# Lab notebook: a minibinder for an HK97 gp10 family phage protein

The target is an HK97 gp10 family phage protein from Bradyrhizobium; the chain used here may be one domain of it.

Target sequence: MLTADEHVLLGELVEIINQIEDMMIDSLAPIDPAASMEVKSLPGLGPQAKRWADALSWRVGGQALASQILSVGGELVQFAEDRNDFIHALYSGVYCVGYVQPGYQATTATRHRTGNERSTAELEAIRNRAATLSWSVDGIIKAI

Starting binder sequence: MEEVLRELRKVLSPEEYRELLREAREFEERFERLARIVMPDASPEEKAEMFRYRFLFRLHRIFGGKHPEAIAVVRRFQ

Modelled complex:
Amino acid sequence: MLTADEHVLLGELVEIINQIEDMMIDSLAPIDPAASMEVKSLPGLGPQAKRWADALSWRVGGQALASQILSVGGELVQFAEDRNDFIHALYSGVYCVGYVQPGYQATTATRHRTGNERSTAELEAIRNRAATLSWSVDGIIKAI
Amino acid sequence: MEEVLRELRKVLSPEEYRELLREAREFEERFERLARIVMPDASPEEKAEMFRYRFLFRLHRIFGGKHPEAIAVVRRFQ
């Protein structure tokens, strides 16, 4: 069960990610409207960031800015993977009880044991990493 | 924000403008939540600058491809 502090951190994380999604969609709108709509429809931060970075980097006029966009996009993809792993660990509260009743399948406790248990400090670090990425996206948006 | 909305009113129908105001209010509320999280120590001027350019991009999302007169207004503020 999450503590009160962990609930707050998770809510902040969700809000930051939602804002990053909006900025990716918004930043493409004047430059590549079709890509903007495609990013909006993609199923999650990782695919969205990949498409955003590819589309935006292709459209900007400077090699340095294009490289920065691709780098931030890659960081967002990796963050999405790390966030997914962390979220799964947070919600793994059911241990394997595989012989409680005949035919009962082992629970998802194995997902919680993917080699890590997350802590409040790790959740705070993930929220802070999202905030840093939000600033990185902001820097790109100011430059285009 | 008030200046660009005033100019947009001149080229939007009353219904379109009412919808724009609803979207602007919603955008501002979401921005305030974000700002409390990611820029708690920023000056009011820094927050206003970030809000302004983000809102101008949002207006391209709202009107792009569908309202060339509105887009012309937005571009005057960029």

Every structure and every binding effect below was calculated by computer; none was measured in the laboratory.

## 1. Arg58→Thr

With Arg58→Thr, the binder was predicted to hold the target far less firmly, so the working design stayed as it was. Arg58 sits on the binder's third helix, where it formed salt bridges with the target's Asp22 and Asp26 and also lay against Asp26. Threonine is short and uncharged, so it cannot form a salt bridge with either acid. The model gave no trustworthy pose for this variant, so its new contacts cannot be read. Loss of the positive charge beside two acids is the likely reason for the large drop.

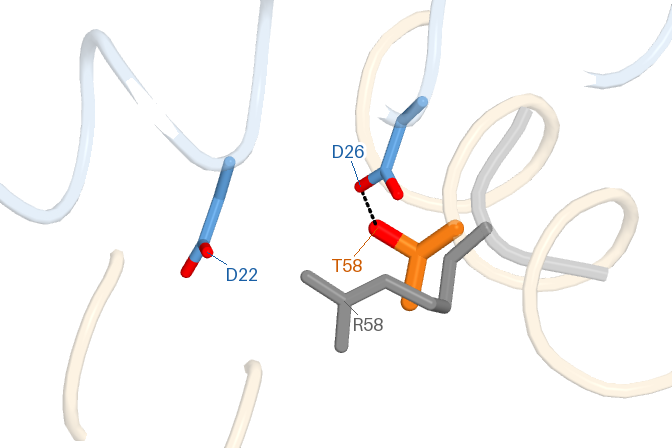
Close-up of Arg58→Thr with the target's Asp22 and Asp26; the old side chain is gray, the new one orange and the target's residues blue. The close-ups each come from a single predicted structure, whose polar contacts are dashed; the discussion ignores those that don't recur across predictions.

## 2. Phe57→His

Probably, Phe57→His left the binder binding the target less tightly, by a plain margin in the prediction. The working design was kept. Phe57, on the binder's third helix, had been in contact with the target's Asp26, Ser27, Pro30, Ile141 and Ile144. Histidine kept Asp26, Ser27 and Ile141 but lost Pro30 and Ile144, and the binder's Tyr53 also lost its contact with Ile141. Histidine is smaller and more polar than phenylalanine, which probably suits this largely greasy patch less well.

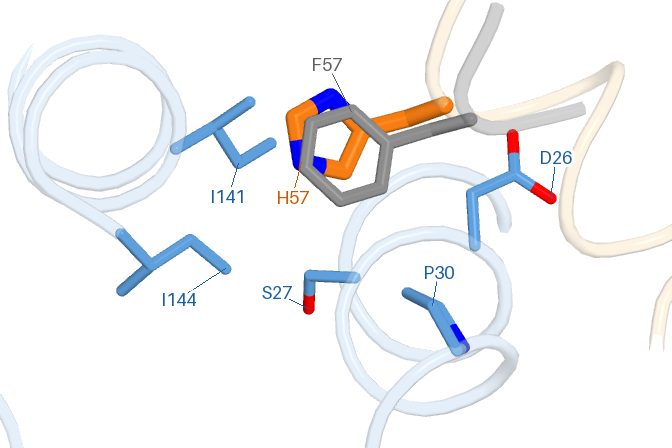
Close-up of Phe57→His with the target's Asp26, Ser27, Pro30, Ile141 and Ile144.

## 3. Arg33→His

The Arg33→His change was predicted to be neutral for binding, and the working design did not change. Arg33 lies on the binder's second helix and made a salt bridge with the target's Glu15. In the variant, histidine rested against Glu15 without that salt bridge. Elsewhere, binder Arg30 lost its backbone hydrogen bond to Gln19, Ile37 lost its contact with Glu15, and Met50 lost its contact with Trp135. Despite these losses the prediction barely moved, which suggests that the salt bridge to Glu15 contributed little.

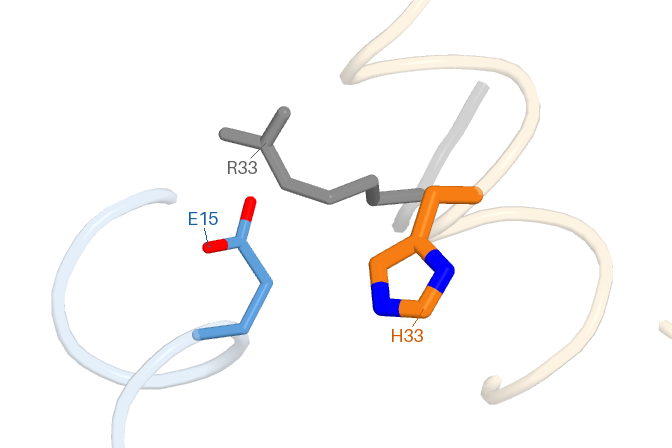
Close-up of Arg33→His with the target's Glu15.

## 4. Leu34→Gln

Outcome of Leu34→Gln: the complex with the target was predicted to be about as stable as before, and the working design stayed in place. Leu34, on the binder's second helix, had nestled against the target's Ile16 and Gln19. Glutamine kept Gln19, gave up Ile16, and gained a side-chain hydrogen bond to the backbone of Glu15. Binder His60 also picked up Ala29, while Arg30 lost its backbone hydrogen bond to Gln19. The new polar contact may have made up for the lost greasy one.

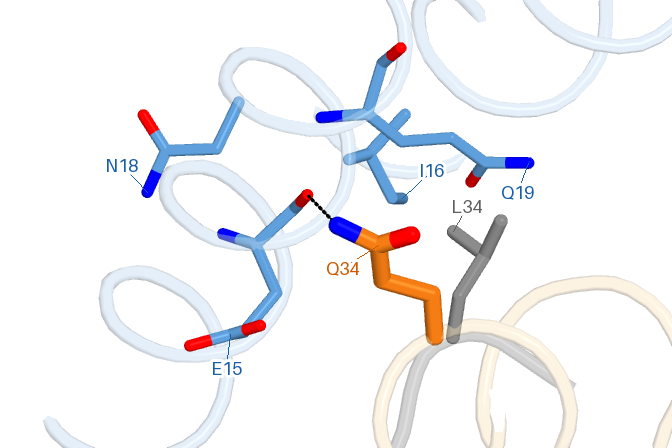
Close-up of Leu34→Gln with the target's Glu15, Ile16, Asn18 and Gln19.

## 5. Glu19→Arg

Variant Glu19→Arg, judged against the target: no predicted change in affinity. The working design was left alone. Glu19 is on the binder's second helix but had no steady contact with the target, and the arginine that replaced it had none either. The edit reversed the charge at this position, yet with nothing on the target consistently within reach, a neutral result is unsurprising.

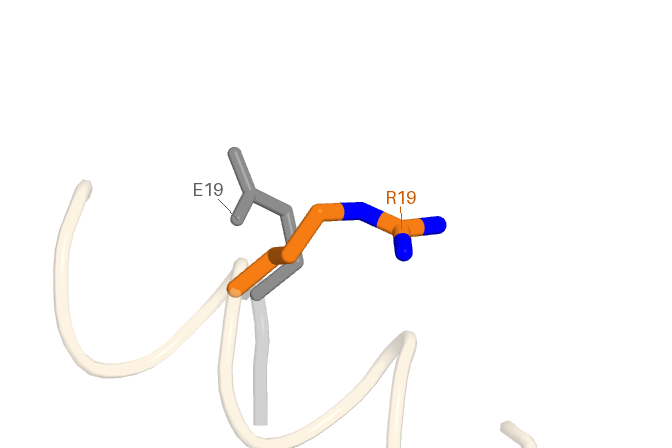
Close-up of Glu19→Arg, where no target residue is close enough to be drawn.

## 6. Glu23→Lys

With Glu23→Lys, the binder was predicted to hold the target more firmly, by a plain margin, and this variant became the working design. Position 23 is also on the binder's second helix, and neither the old glutamate nor the new lysine made a steady contact with the target. The contacts therefore do not explain the gain. Longer-range attraction between the new positive charge and acids on the target is possible, but Glu19→Arg made a similar charge reversal without benefit, so charge alone is not a sufficient account.

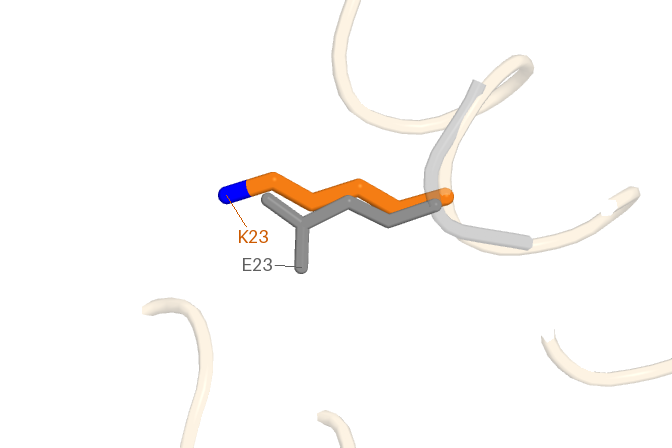
Close-up of Glu23→Lys, where no target residue is close enough to be drawn.

## 7. Phe57→Tyr

Probably, Phe57→Tyr left the binder binding the target less tightly, again by a plain margin in the prediction. The working design, now carrying Lys23, was retained. Tyrosine touched the same five target residues as phenylalanine had: Asp26, Ser27, Pro30, Ile141 and Ile144. The contact list therefore does not show what went wrong. The two side chains differ only by a hydroxyl group, and its added polarity may be unwelcome here, which would also fit the poorer prediction for histidine.

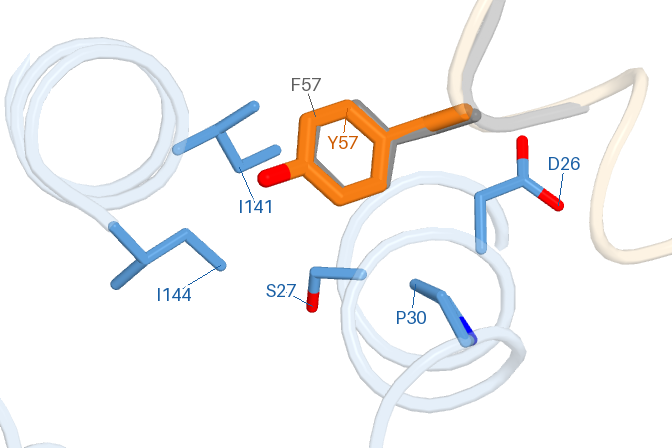
Close-up of Phe57→Tyr with the target's Asp26, Ser27, Pro30, Ile141 and Ile144.

## 8. Arg54→His

The Arg54→His change was predicted to hurt binding badly, and the working design was kept. Arg54, on the binder's third helix, formed a salt bridge with the target's Asp138 and lay against Met23. No reliable pose emerged for the histidine variant, so its replacement contacts are unknown. Histidine is shorter than arginine and often uncharged, so it was probably a poor substitute for a partner to Asp138.

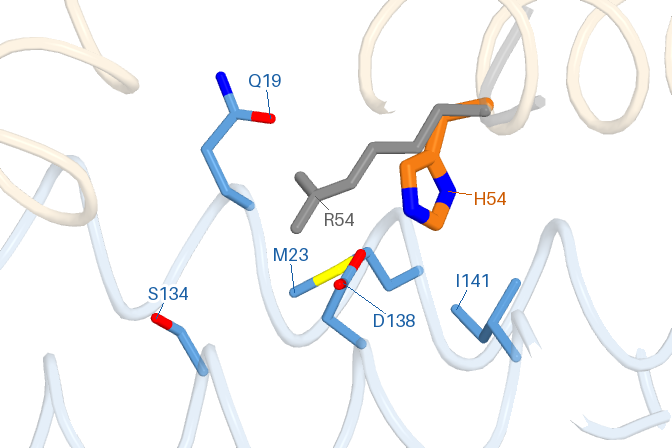
Close-up of Arg54→His, with the variant laid onto the earlier design's pose, and the target's Gln19, Met23, Ser134, Asp138 and Ile141.

## 9. Arg61→Gln

Outcome of Arg61→Gln: the complex with the target was predicted to be strongly destabilized, and the working design was unchanged. Arg61 is on the binder's third helix, where it formed salt bridges with the target's Asp22 and Asp26 and rested against Ile25. It also sat near Lys40, a residue of like charge. Glutamine is polar but neutral, so it removes that repulsion and both salt bridges together. The model did not settle on a dependable pose, but the loss of attraction to the two acids probably outweighed any relief from Lys40.

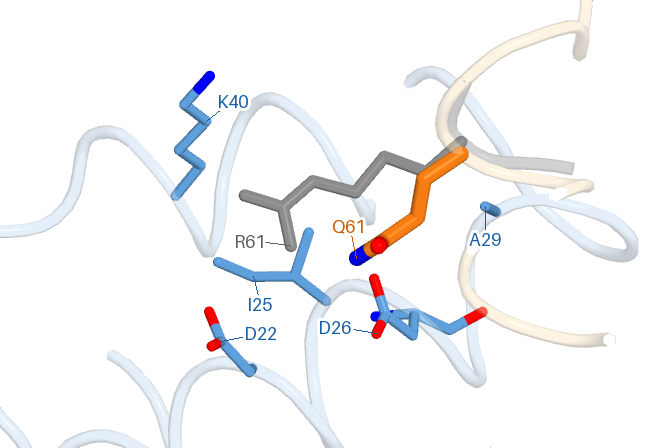
Close-up of Arg61→Gln, with the variant laid onto the earlier design's pose, and the target's Asp22, Ile25, Asp26, Ala29 and Lys40.

## 10. His60→Phe

Variant His60→Phe, judged against the target: a plain predicted loss in affinity. The working design stood. His60, on the binder's third helix, had been in contact with the target's Ala29 and Pro30. Phenylalanine kept Pro30 but not Ala29, and binder Arg33 lost its contact with Glu15. The replacement is also aromatic but larger and without histidine's polarity, so greater size and greasiness did not appear to help here.

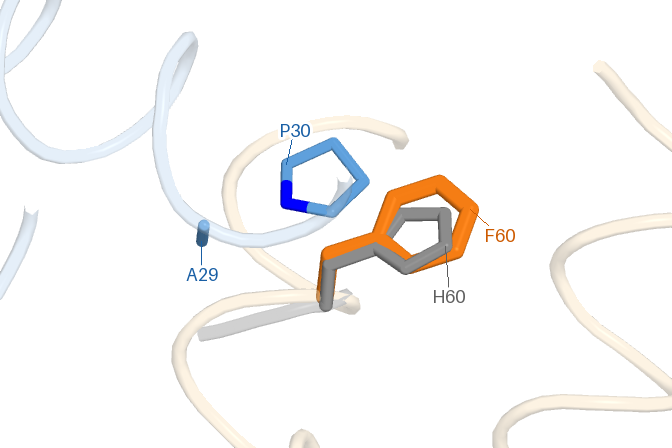
Close-up of His60→Phe with the target's Ala29 and Pro30.

## 11. Arg58→Lys

With Arg58→Lys, the binder was predicted to hold the target far less firmly, and the working design was not replaced. Lysine kept the positive charge, the salt bridge with the target's Asp26 and the contact with that residue, but lost the salt bridge with Asp22. Elsewhere, binder Arg61 gained a contact with Asp26, Arg33 lost its contact with Glu15, and Tyr53 lost both its hydrogen bond to Asp138 and its packing there. Together with the threonine result, this suggests that a positive charge alone is not enough at position 58, and that engaging both acids matters.

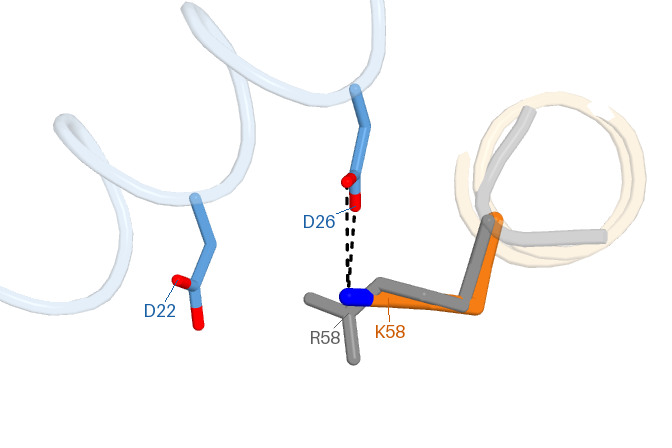
Close-up of Arg58→Lys with the target's Asp22 and Asp26.

## 12. Arg30→Lys

Probably, Arg30→Lys left the binder binding the target just as tightly, according to the prediction. The working design was not updated. Arg30, on the binder's second helix, made a salt bridge with the target's Asp22, while its backbone made a hydrogen bond to Gln19. Lysine preserved both. At this position a positive charge seems to be enough, whichever of the two basic side chains supplies it.

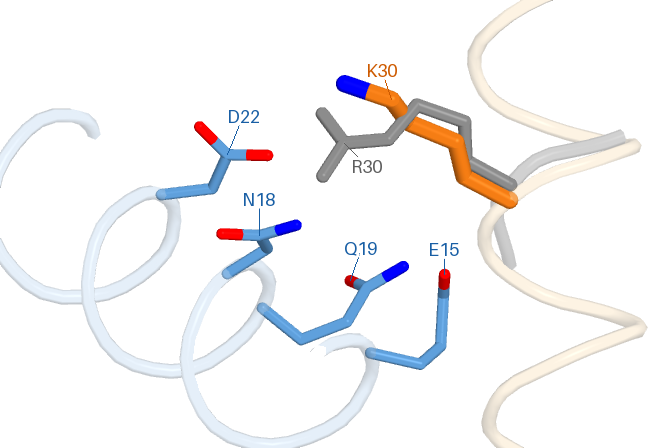
Close-up of Arg30→Lys with the target's Glu15, Asn18, Gln19 and Asp22.

## 13. Tyr53→Phe

The Tyr53→Phe change was predicted to be neutral for binding, so the working design remained. Tyr53, on the binder's third helix, made a hydrogen bond to the target's Asp138 and also touched Asp138, Ile141 and Lys142. Phenylalanine, which lacks the hydroxyl, kept only Lys142. Meanwhile, binder Glu49 gained a salt bridge with Lys142, Met50 gained a contact with Lys142, and Arg54 gained a hydrogen bond to Gln19, though Arg33 lost its contact with Glu15. These gains may have offset the losses.

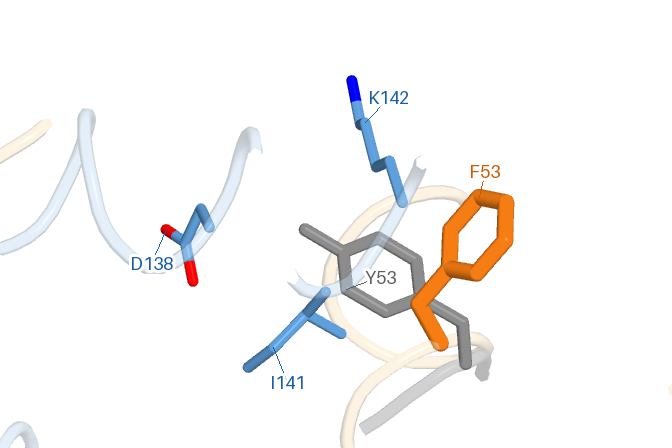
Close-up of Tyr53→Phe with the target's Asp138, Ile141 and Lys142.

## 14. His60→Ile

Outcome of His60→Ile: the complex with the target was predicted to be strongly destabilized, and the working design was kept. Like phenylalanine, isoleucine held on to the target's Pro30 but lost Ala29. Binder Arg54 gained a hydrogen bond to Gln19, while Arg30 lost its backbone hydrogen bond to that residue, and Arg33 and Ile37 both lost Glu15. Both greasy replacements for His60 fared worse, so some polarity may be useful here.

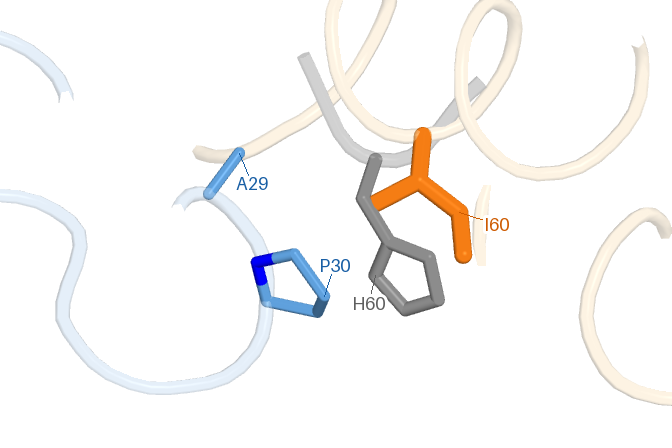
Close-up of His60→Ile with the target's Ala29 and Pro30.

## 15. Leu34→Val

Variant Leu34→Val, judged against the target: a plain predicted gain in affinity. It became the working design, carrying Val34 alongside Lys23. Valine kept leucine's contacts with the target's Ile16 and Gln19 and added Glu15. Binder Arg54 gained a hydrogen bond to Gln19, whereas Arg30 lost its backbone hydrogen bond there and Arg33 and Ile37 lost Glu15. With gains and losses on both sides, the contacts do not clearly account for the improvement.

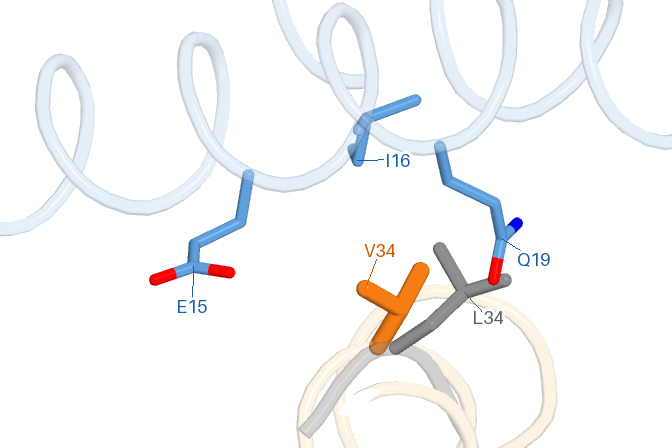
Close-up of Leu34→Val with the target's Glu15, Ile16 and Gln19.

## 16. Arg54→Asn

With Arg54→Asn, the binder was predicted to hold the target far less firmly, and the working design was left as it stood. By this point Arg54 had a hydrogen bond to the target's Gln19, a salt bridge with Asp138, and contacts with Gln19 and Met23. Asparagine is shorter and neutral, so it cannot replace that salt bridge. The pose was again too uncertain to interpret, but the result agrees with the histidine variant: losing arginine here was costly both times.

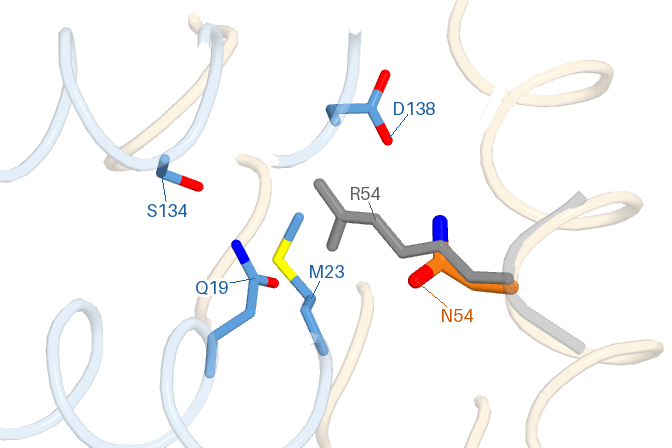
Close-up of Arg54→Asn, with the variant laid onto the earlier design's pose, and the target's Gln19, Met23, Ser134 and Asp138.

## 17. Val34→Ala

Probably, Val34→Ala left the binder binding the target just as tightly, in the model's estimate. The working design kept its valine. The smaller alanine still touched the target's Gln19 but lost Glu15 and Ile16. Binder Arg33 and Ile37 each regained a contact with Glu15, while Met50 lost one with Asp138. The recovered neighboring contacts may have compensated for the smaller side chain.

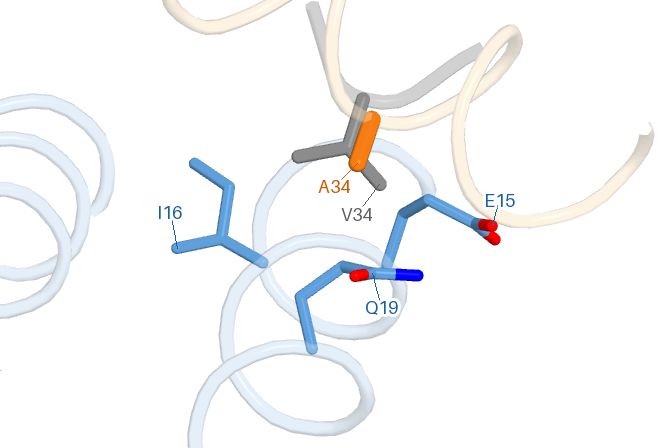
Close-up of Val34→Ala with the target's Glu15, Ile16 and Gln19.

## 18. Arg61→Met

The Arg61→Met change was predicted to hurt binding badly, so the working design was retained. Methionine kept the contact with the target's Ile25 and added Ala29, but both salt bridges, to Asp22 and Asp26, were gone. Binder Met50 also lost Trp135. As with glutamine, removing the charge near Lys40 brought no benefit, which suggests that attraction to the two acids is what matters most here.

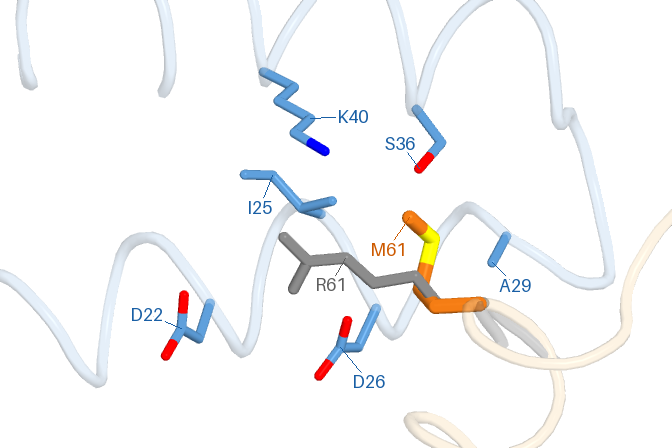
Close-up of Arg61→Met with the target's Asp22, Ile25, Asp26, Ala29, Ser36 and Lys40.

## 19. Val34→Tyr

Outcome of Val34→Tyr: the complex with the target was predicted to be plainly more stable, and this variant became the working design. Tyrosine kept the target's Gln19, gave up Glu15 and Ile16, and reached Ser134 with both a contact and a hydrogen bond. Binder Arg33 and Ile37 regained Glu15. Val38 gained a contact with Trp135 but lost its backbone hydrogen bond there, and Met50 lost Asp138. The larger, partly polar side chain probably helped by engaging Ser134.

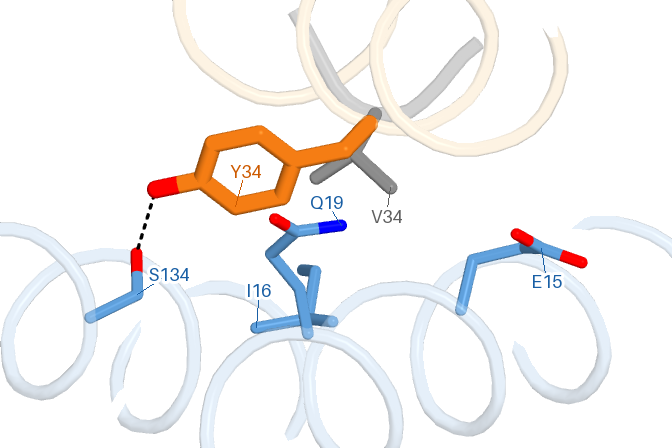
Close-up of Val34→Tyr with the target's Glu15, Ile16, Gln19 and Ser134.

## The final design

The last working design was the best overall, and its predicted binding was far stronger than the starting binder's. It differs from the start at two positions: Glu23 became Lys, and Leu34 became Tyr by way of Val.

Final binder sequence: MEEVLRELRKVLSPEEYRELLRKAREFEERFERYARIVMPDASPEEKAEMFRYRFLFRLHRIFGGKHPEAIAVVRRFQ

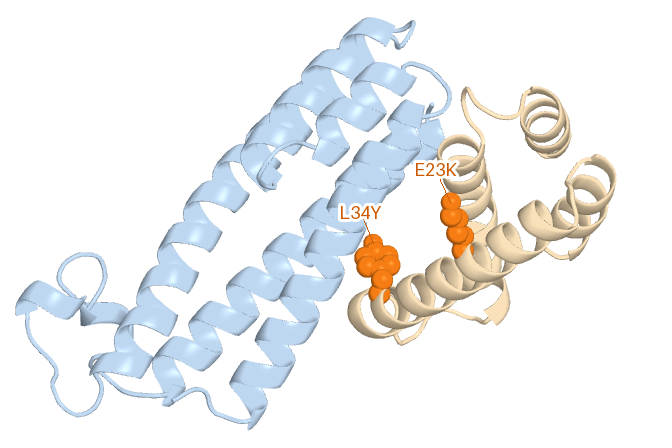
The whole final complex, with the target pale blue, the binder pale orange, and the side chains that differ from the start shown as orange spheres.

## What this target wants from a binder

The predictions favor arginine at three positions on the binder's third helix. Arg58 and Arg61 both face the target's Asp22 and Asp26, and Arg54 pairs with Asp138. Every replacement tried at these positions was predicted to be far worse, including lysine at 58. Lysine was not tried at 54 or 61, so whether it would serve there is open. Position 30 is more forgiving: lysine did as well as arginine beside Asp22.

Position 57 favors phenylalanine against the surface formed by Asp26, Ser27, Pro30, Ile141 and Ile144; the more polar histidine and tyrosine both lost ground. Position 60 favors histidine near Ala29 and Pro30, and the greasy replacements phenylalanine and isoleucine are best avoided.

Position 34 tolerates variety. Glutamine matched leucine and alanine matched valine, while valine improved on leucine and tyrosine improved on valine. Tyrosine, with its link to Ser134, is the favored choice. Positions 33 and 53 also accepted one change each, to histidine and phenylalanine, without a clear predicted cost.

Away from direct contact, lysine at 23 was favored for reasons the contacts do not reveal, while arginine at 19 made no difference. Added positive charge outside the interface is therefore worth testing site by site, not assuming it will help. Above all, the predictions favor keeping the arginines that meet the target's acids and adjusting the more tolerant positions around them.